The starting design was an antibody Fv modelled against a phage tail assembly chaperone from Ktedonobacterales, possibly just one domain of it. Its heavy chain (HC) and light chain (LC) sat across a mostly helical surface. The structures and binding effects described here were computed, not measured, and may be mistaken.

Target: MSWQIIHRVLGLALVDTTFWQALQNDPRTALREGGFQLTEKEQEAFCNLPRNNLSELSQQLLESLPAE

Starting design: VH: QVQLPESGPRLVKPSETLSLTCSVSGESINVTLVLWTWIRQHPGKGLEWIGNIVYSGKAHYSPSLKTRLTISIDTSKNQFYLRLNSATAADTAVYYCARMALRIENGQLLGLLMDVWGQGTTVTVSS VL: DIVMTQSPLSLPVTPGEPASISCRSSQSLSDSNGPSLLDWYLQKPGQSPQLLIYLVSNRFSGVPDRFSGSGSGTYFTLKISRVEAEDVGVYYCMQYSEFPPTFGQGTKVEIK

Here is the predicted structure of the unmutated complex.
Amino acid sequence: MSWQIIHRVLGLALVDTTFWQALQNDPRTALREGGFQLTEKEQEAFCNLPRNNLSELSQQLLESLPAE
Amino acid sequence: QVQLPESGPRLVKPSETLSLTCSVSGESINVTLVLWTWIRQHPGKGLEWIGNIVYSGKAHYSPSLKTRLTISIDTSKNQFYLRLNSATAADTAVYYCARMALRIENGQLLGLLMDVWGQGTTVTVSS
Amino acid sequence: DIVMTQSPLSLPVTPGEPASISCRSSQSLSDSNGPSLLDWYLQKPGQSPQLLIYLVSNRFSGVPDRFSGSGSGTYFTLKISRVEAEDVGVYYCMQYSEFPPTFGQGTKVEIK
Repeated sequence: MSWQIIHRVLGLALVDTTFWQALQNDPRTALREGGFQLTEKEQEAFCNLPRNNLSELSQQLLESLPAE
Repeated sequence: QVQLPESGPRLVKPSETLSLTCSVSGESINVTLVLWTWIRQHPGKGLEWIGNIVYSGKAHYSPSLKTRLTISIDTSKNQFYLRLNSATAADTAVYYCARMALRIENGQLLGLLMDVWGQGTTVTVSS
Repeated sequence: DIVMTQSPLSLPVTPGEPASISCRSSQSLSDSNGPSLLDWYLQKPGQSPQLLIYLVSNRFSGVPDRFSGSGSGTYFTLKISRVEAEDVGVYYCMQYSEFPPTFGQGTKVEIK
């Protein structure tokens, strides 16, 4: 998952509580309706991350960066 | 104030392993939202990102170095490490550690900022 | 990898005059409406690099107003409105929009 996508998702979630709540409840729909162009593989990876709070999601997204 | 002194041998022979330590002071390395980062600067050339590690031990490596590269962390010692196997003259550089932190201010994401750098340590790979 | 190309590589300046440094990426640093994740660093003689500008145009804490950044897509500029003696050193752009993070080659600013 690219840094740009991570920055856009987190940036919106920080300022838009409706988007954040939608992301917690139905991440695929929230990402699609938010205009995020993720591949199917990226969407699946994102949807498998815990989303209990924004700090936790942020850490998980940082750990999900491509290593190879 | 956070400081990131680098340490390790200044001279490495070709084919040997380049090993460096970054000792973090002024804050705990055991924190979230920080990529503990290695950068190097080649003689007469620019900066190159080498890799990073988070407190949990997950590391990310430069694709050009990944086959020779290991980055590790010891939170009990407040240190993280660089090992680069099979050193060549092309690995001669000044090596920096840096803190690349996810910064949020006034509810806005500033990005991943490398706002703290070590002083740098010169490593020469030569016979 | 995204290649970052800086111009000029060497920039002799007269104190009090403006200076401009450009940075070009081999591909766009933004998708759709996303930000370009591009930062500028200054390495003064004998020092480690220090952050100047983050996200294209935002001055880091303590950075004087004479520094400004702009750009989008593949072309970015750092400007110094009136160069001072303390501004000498090597300026680097860095992108982290795409993995891996990459730097430009640097622009050495000197007093002529």

Numbering runs sequentially along each chain, not by an antibody scheme, and residues without an HC or LC label are the target's. CDR-L1 and CDR-L3 lay against W3, Q4, H7 and R8. CDR-H3 followed the same helix out to L14 and also reached L62, while CDR-H1 and CDR-H2 covered mainly the stretch from S58 to L65. Each step edited the best design so far, called the reference.

Step 1 was LC N33G, at a CDR-L1 asparagine that only grazed R8. The variant's predicted affinity came out about even with the reference, which was kept. Glycine brushed Q4 and R8. The salt bridge from LC D31 to R8 and the hydrogen bond from LC P35 to Q4 disappeared, so these were apparently dispensable or offset by new HC packing.

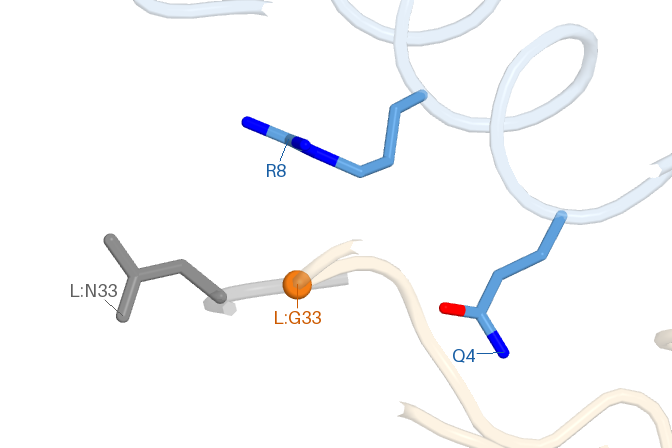
LC N33G beside target Q4 and R8, with the old side chain gray, the new one orange and target residues blue. Dashes in these pictures mark polar contacts in a single prediction; the text counts only contacts that most of the models share.

Step 2 was LC S97W, where a CDR-L3 serine shared a backbone-to-backbone hydrogen bond with Q4. The variant was expected to bind less tightly than the reference. Tryptophan packed against Q4, but that bond was gone. A bulky ring probably kept the two backbones from approaching closely.

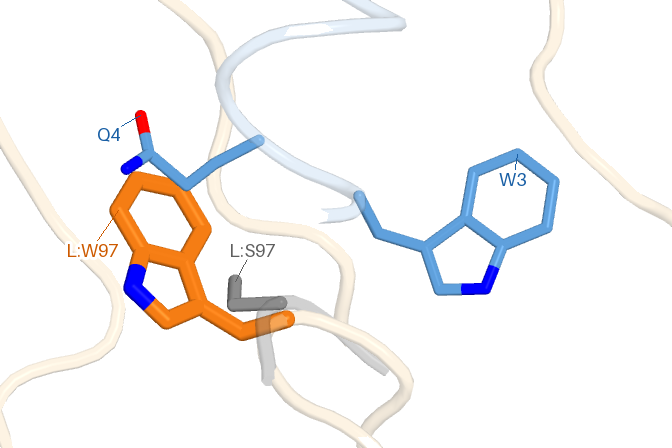
LC S97W with target W3 and Q4.

Step 3, LC Y96L, replaced a CDR-L3 tyrosine resting on W3. The prediction marked it as probably a worse binder. Leucine still touched W3, though LC L37 no longer did. A flat aromatic ring may suit the tryptophan better than a shorter, branched side chain.

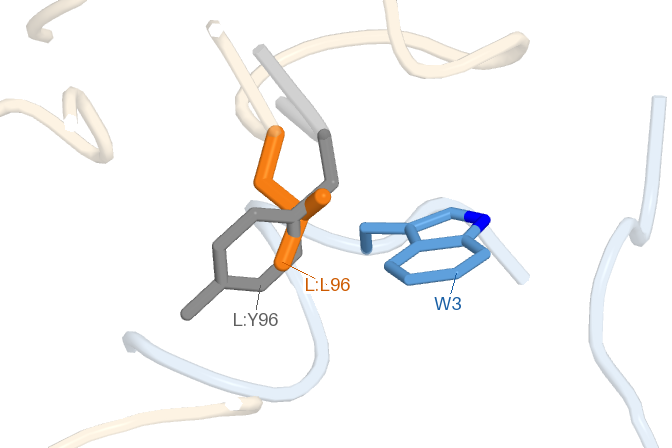
LC Y96L with target W3.

Step 4 was LC S30L, at a CDR-L1 serine in faint contact with Q4. The computed verdict was an impaired binder. Leucine hardly reached Q4 either, while LC P35 lost its bond to Q4 and LC L55 left H7. The extra bulk may have disturbed the loop without finding anything to bury against.

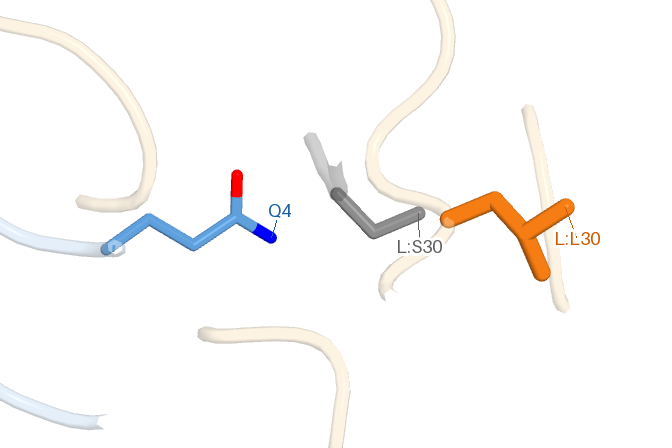
LC S30L with target Q4.

Step 5, LC S30R, changed the same serine near Q4. The predicted outlook for binding was negative. Arginine made no lasting contact with the target, and HC H60 lost its bond to the E63 backbone. The contacts offered no clear cause, but the two substitutions together suggested that this position preferred a small residue.

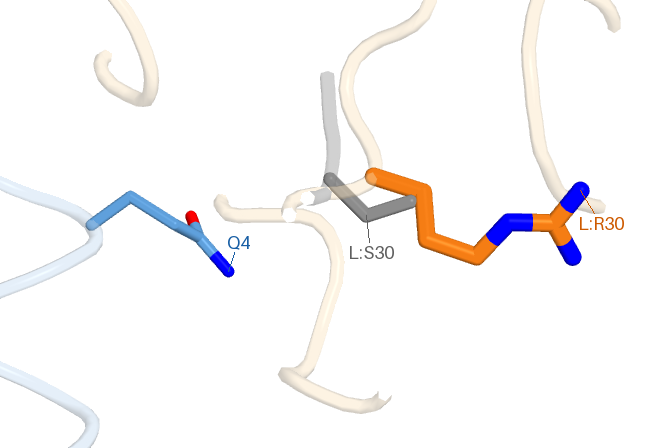
LC S30R with target Q4.

Step 6 was LC G34F, at a CDR-L1 glycine that skimmed Q4 and R8. The model said the edit strengthened the interface, and the variant became the reference. Phenylalanine packed on H7, R8 and G11. Glycine leaves an open patch on a helix, and a ring covering that patch at G11 likely explained the gain. The salt bridge from LC D31 to R8 was lost, while one formed between HC K66 and E68.

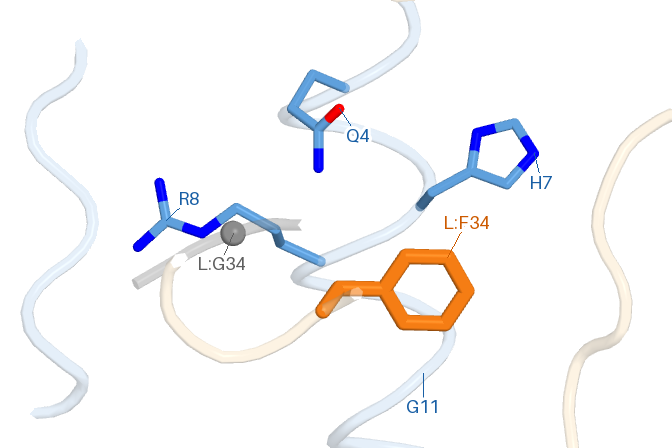
LC G34F with target Q4, H7, R8 and G11.

Step 7 combined HC L33W and HC L112T. The first leucine, in CDR-H1, lay on S58 and Q59, and the second, in CDR-H3, on W3, H7 and L62. Predicted affinity fell behind the reference. Tryptophan added contacts with S55, while threonine gained a hydrogen bond to H7 but stopped packing on H7 and L62. Shrinking a nonpolar contact was a plausible cost, though neither edit was tested alone.

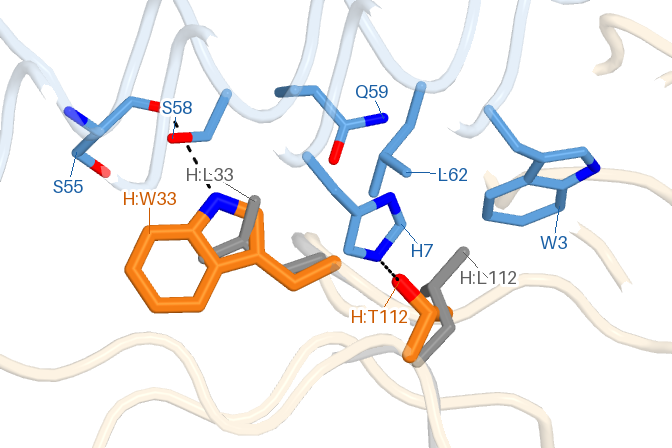
HC L33W and HC L112T with target W3, H7, S55, S58, Q59 and L62.

Step 8 was LC E98L, at a CDR-L3 glutamate that scarcely met S2. The variant was predicted to hold the target less tightly than the reference. Leucine merely grazed Q4, and neighbouring loop residues lost hydrogen bonds to Q4 and R8. A greasy side chain was perhaps poorly suited to this polar rim.

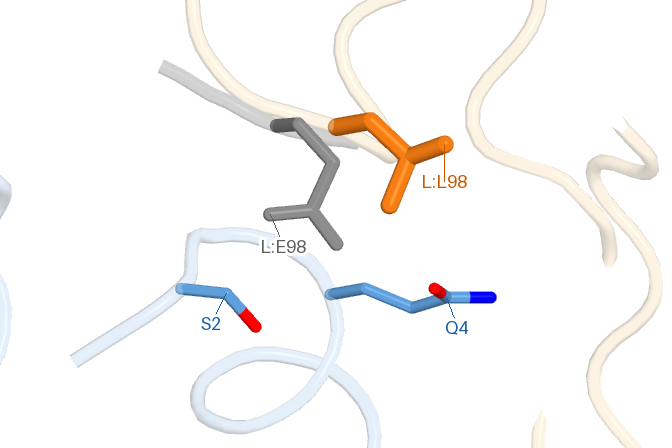
LC E98L with target S2 and Q4.

Step 9 paired HC Y55N, at a CDR-H2 tyrosine lying on Q59, with LC N33G, at the asparagine grazing R8. The prediction marked this as probably a better binder, and both edits entered the reference. The new asparagine hydrogen-bonded to Q59, a natural pairing of amides. Glycine still only brushed R8, but LC F34 next door gained a backbone hydrogen bond to Q4. LC N33G had been neutral before LC F34 was present, so HC Y55N may have mattered more, but the pair shared the credit.

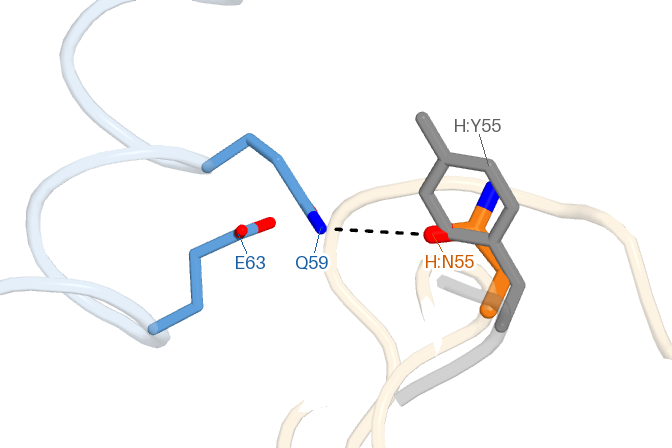
HC Y55N with target Q59 and E63.

Step 10 combined HC L35F in CDR-H1 and LC P101L in CDR-L3, both at residues packed against W3. The computed verdict was a severely impaired binder. Phenylalanine touched L62 instead, the new leucine had no stable target contact, and HC M100 also left W3. The pair seemed to dismantle the pocket around the tryptophan, with each edit's share unknown.

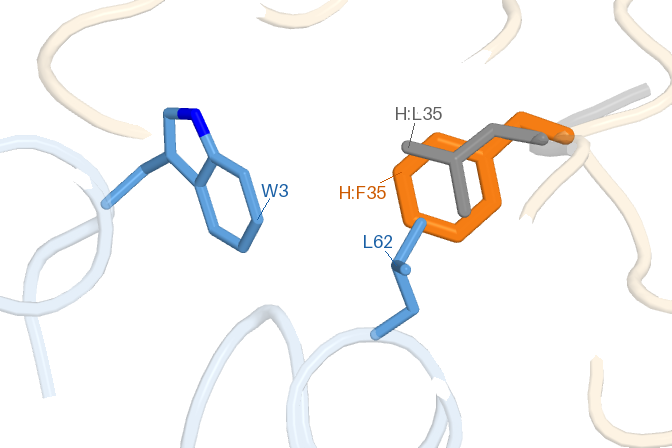
HC L35F with target W3 and L62.

Step 11, HC M100Y, changed a CDR-H3 methionine that also lay against W3. The predicted outlook was strongly negative. Tyrosine kept that contact, but HC L112 lost its backbone hydrogen bond to H7, and LC S30 and LC F34 lost theirs to Q4. A rigid ring in place of a flexible chain may have crowded the pocket and shifted the helix.

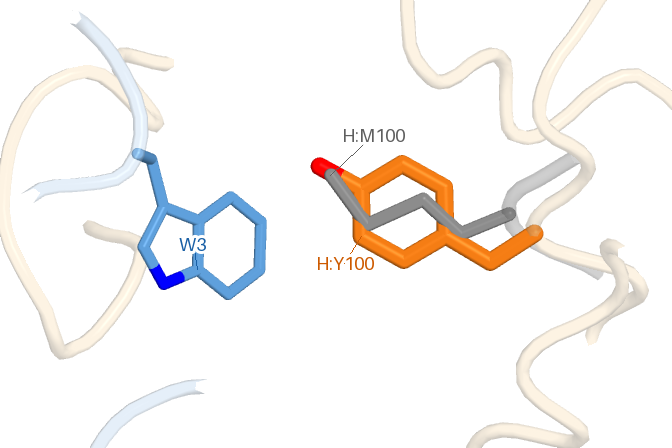
HC M100Y with target W3.

Step 12 was HC V54F, at a CDR-H2 valine touching E63. The model pointed to a stronger interface, and this variant became the reference. Phenylalanine kept E63 and extended to L62, with no contacts changing elsewhere. It probably filled spare room beside a nonpolar residue without displacing its neighbours.

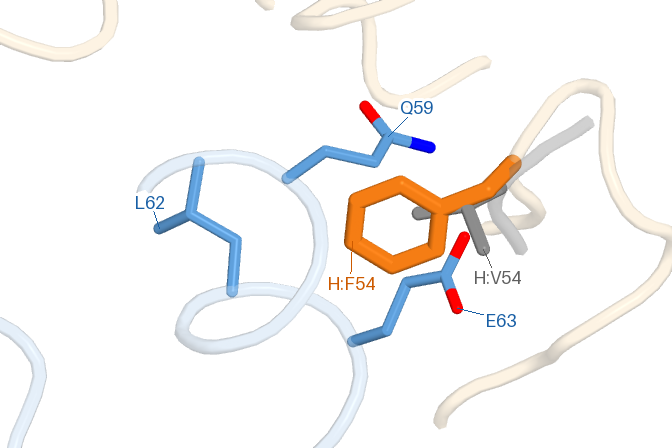
HC V54F with target Q59, L62 and E63.

Step 13, LC F34G, removed the ring lying on H7, R8 and G11. Predicted affinity came out behind the reference. Glycine again only skimmed Q4 and R8, and the return of LC P35 and LC L55 to H7 did not compensate. This reversal supported the reading that the ring itself was valuable.

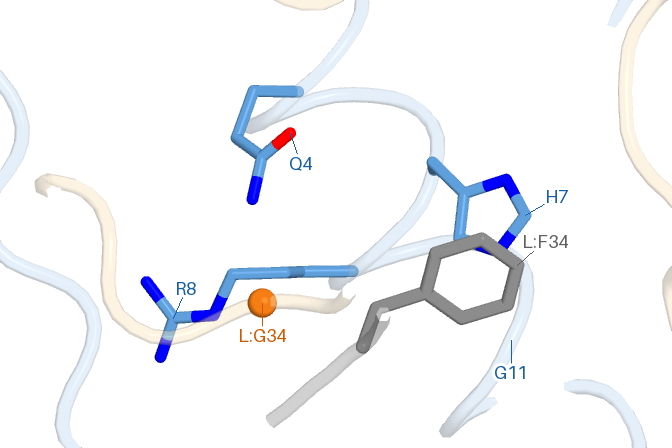
LC F34G with target Q4, H7, R8 and G11.

Step 14 joined HC L109P, at a CDR-H3 leucine on H7, L10 and G11, with LC S97D, at the serine hydrogen-bonded to Q4. The variant was expected to bind more weakly than the reference. Proline traded H7 for L14, and aspartate touched Q4 without hydrogen bonding. Either edit could have been responsible, although the lost backbone bond echoed LC S97W.

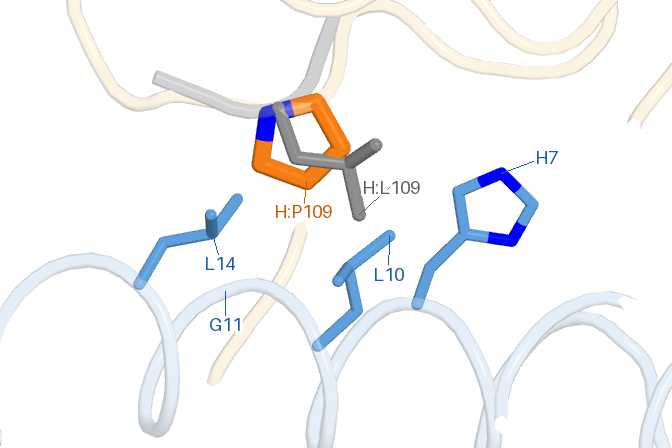
HC L109P with target H7, L10, G11 and L14.

Step 15 was HC L33S, at the leucine now packed on S55, S58 and Q59. The prediction marked it as probably neutral, and the reference stayed. Serine gave up the packing but kept the backbone hydrogen bond to Q59. Leucine had evidently gained little from lying on these polar residues.

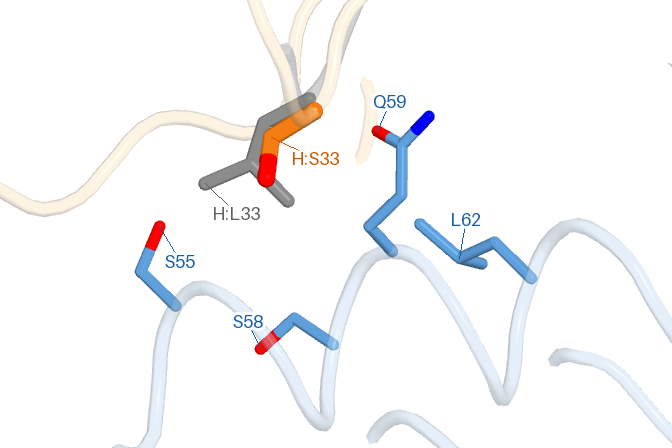
HC L33S with target S55, S58, Q59 and L62.

Step 16, LC E98Q, revisited the glutamate at the edge of S2. The computed verdict was a roughly equivalent binder, so the edit was not kept. Glutamine touched S2 just as lightly. Set beside LC E98L, this suggested that polarity mattered here and charge did not.

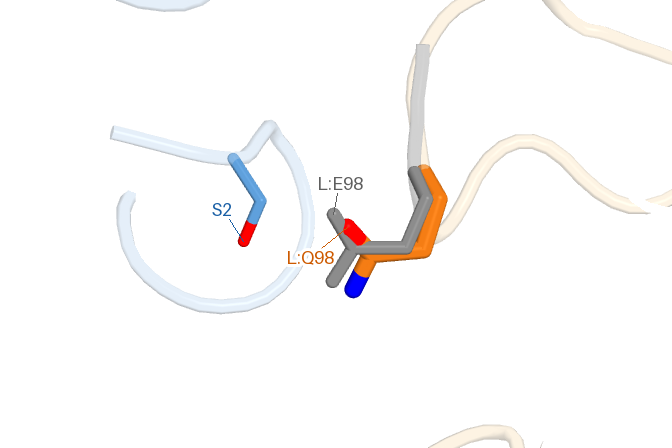
LC E98Q with target S2.

Step 17 was HC H60Y. This CDR-H2 histidine hydrogen-bonded to the backbone of L62, E63 and L65 and packed on E63 and L65. The predicted outlook was neutral, and histidine stayed. Tyrosine preserved those contacts and added P66. Either polar ring could apparently serve the exposed backbone at the helix end.

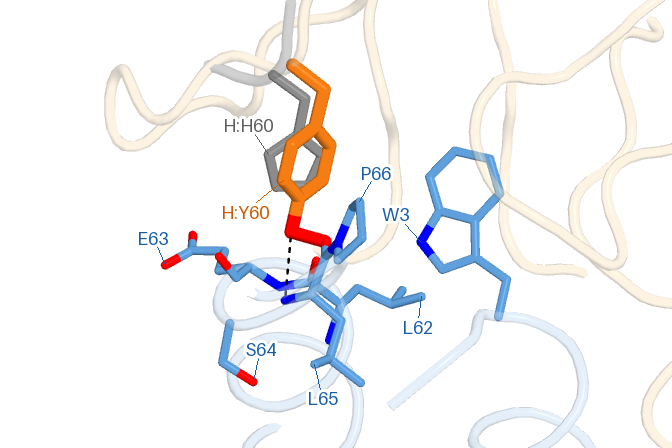
HC H60Y with target L62, E63, S64, L65 and P66.

Step 18 combined HC L102Y, at a CDR-H3 leucine on H7, with LC F34H, at the ring covering H7, R8 and G11. The model said the pair greatly weakened the interface. Tyrosine packed on L10 and L62 instead of H7, histidine contacted only R8, and CDR-L1 lost backbone bonds to Q4 and R8. Uncovering H7 and G11 probably hurt, but the two effects could not be separated.

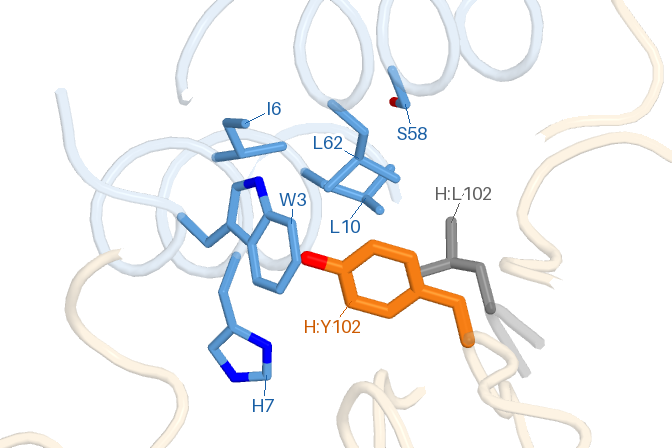
HC L102Y with target W3, H7, L10 and L62.

The best design overall was the one from step 12, carrying HC V54F, HC Y55N, LC N33G and LC G34F. It was predicted to bind far better than the start, and its interface was modelled with confidence.

Final design: VH: QVQLPESGPRLVKPSETLSLTCSVSGESINVTLVLWTWIRQHPGKGLEWIGNIFNSGKAHYSPSLKTRLTISIDTSKNQFYLRLNSATAADTAVYYCARMALRIENGQLLGLLMDVWGQGTTVTVSS VL: DIVMTQSPLSLPVTPGEPASISCRSSQSLSDSGFPSLLDWYLQKPGQSPQLLIYLVSNRFSGVPDRFSGSGSGTYFTLKISRVEAEDVGVYYCMQYSEFPPTFGQGTKVEIK

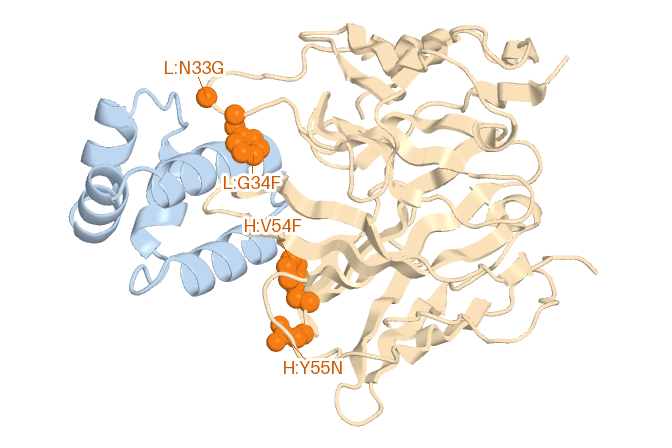
The final complex, with the target pale blue, the binder pale orange and side chains that differ from the start as orange spheres.

For this target, the predictions favored a snug pocket around W3, lined by HC L35, HC M100, HC L112, LC L37, LC Y96 and LC P101. Along the same helix they favored phenylalanine at LC 34 over H7, R8 and G11, with the CDR-H3 leucines left in place nearby. Q4 was held by hydrogen bonds from the LC loops, where serines at LC 30 and LC 97 fared best.

On the other helix, they favored phenylalanine at HC 54 against L62 and E63, and a polar ring at HC 60 for the backbone around L65. Asparagine at HC 55, facing Q59, was favored in company with glycine at LC 33. HC 33 tolerated a small side chain, and LC 98 needed only to stay polar. The changes to avoid were crowding or thinning the W3 pocket, stripping the cover from H7 and G11, and placing bulky or greasy side chains on the polar rim around Q4.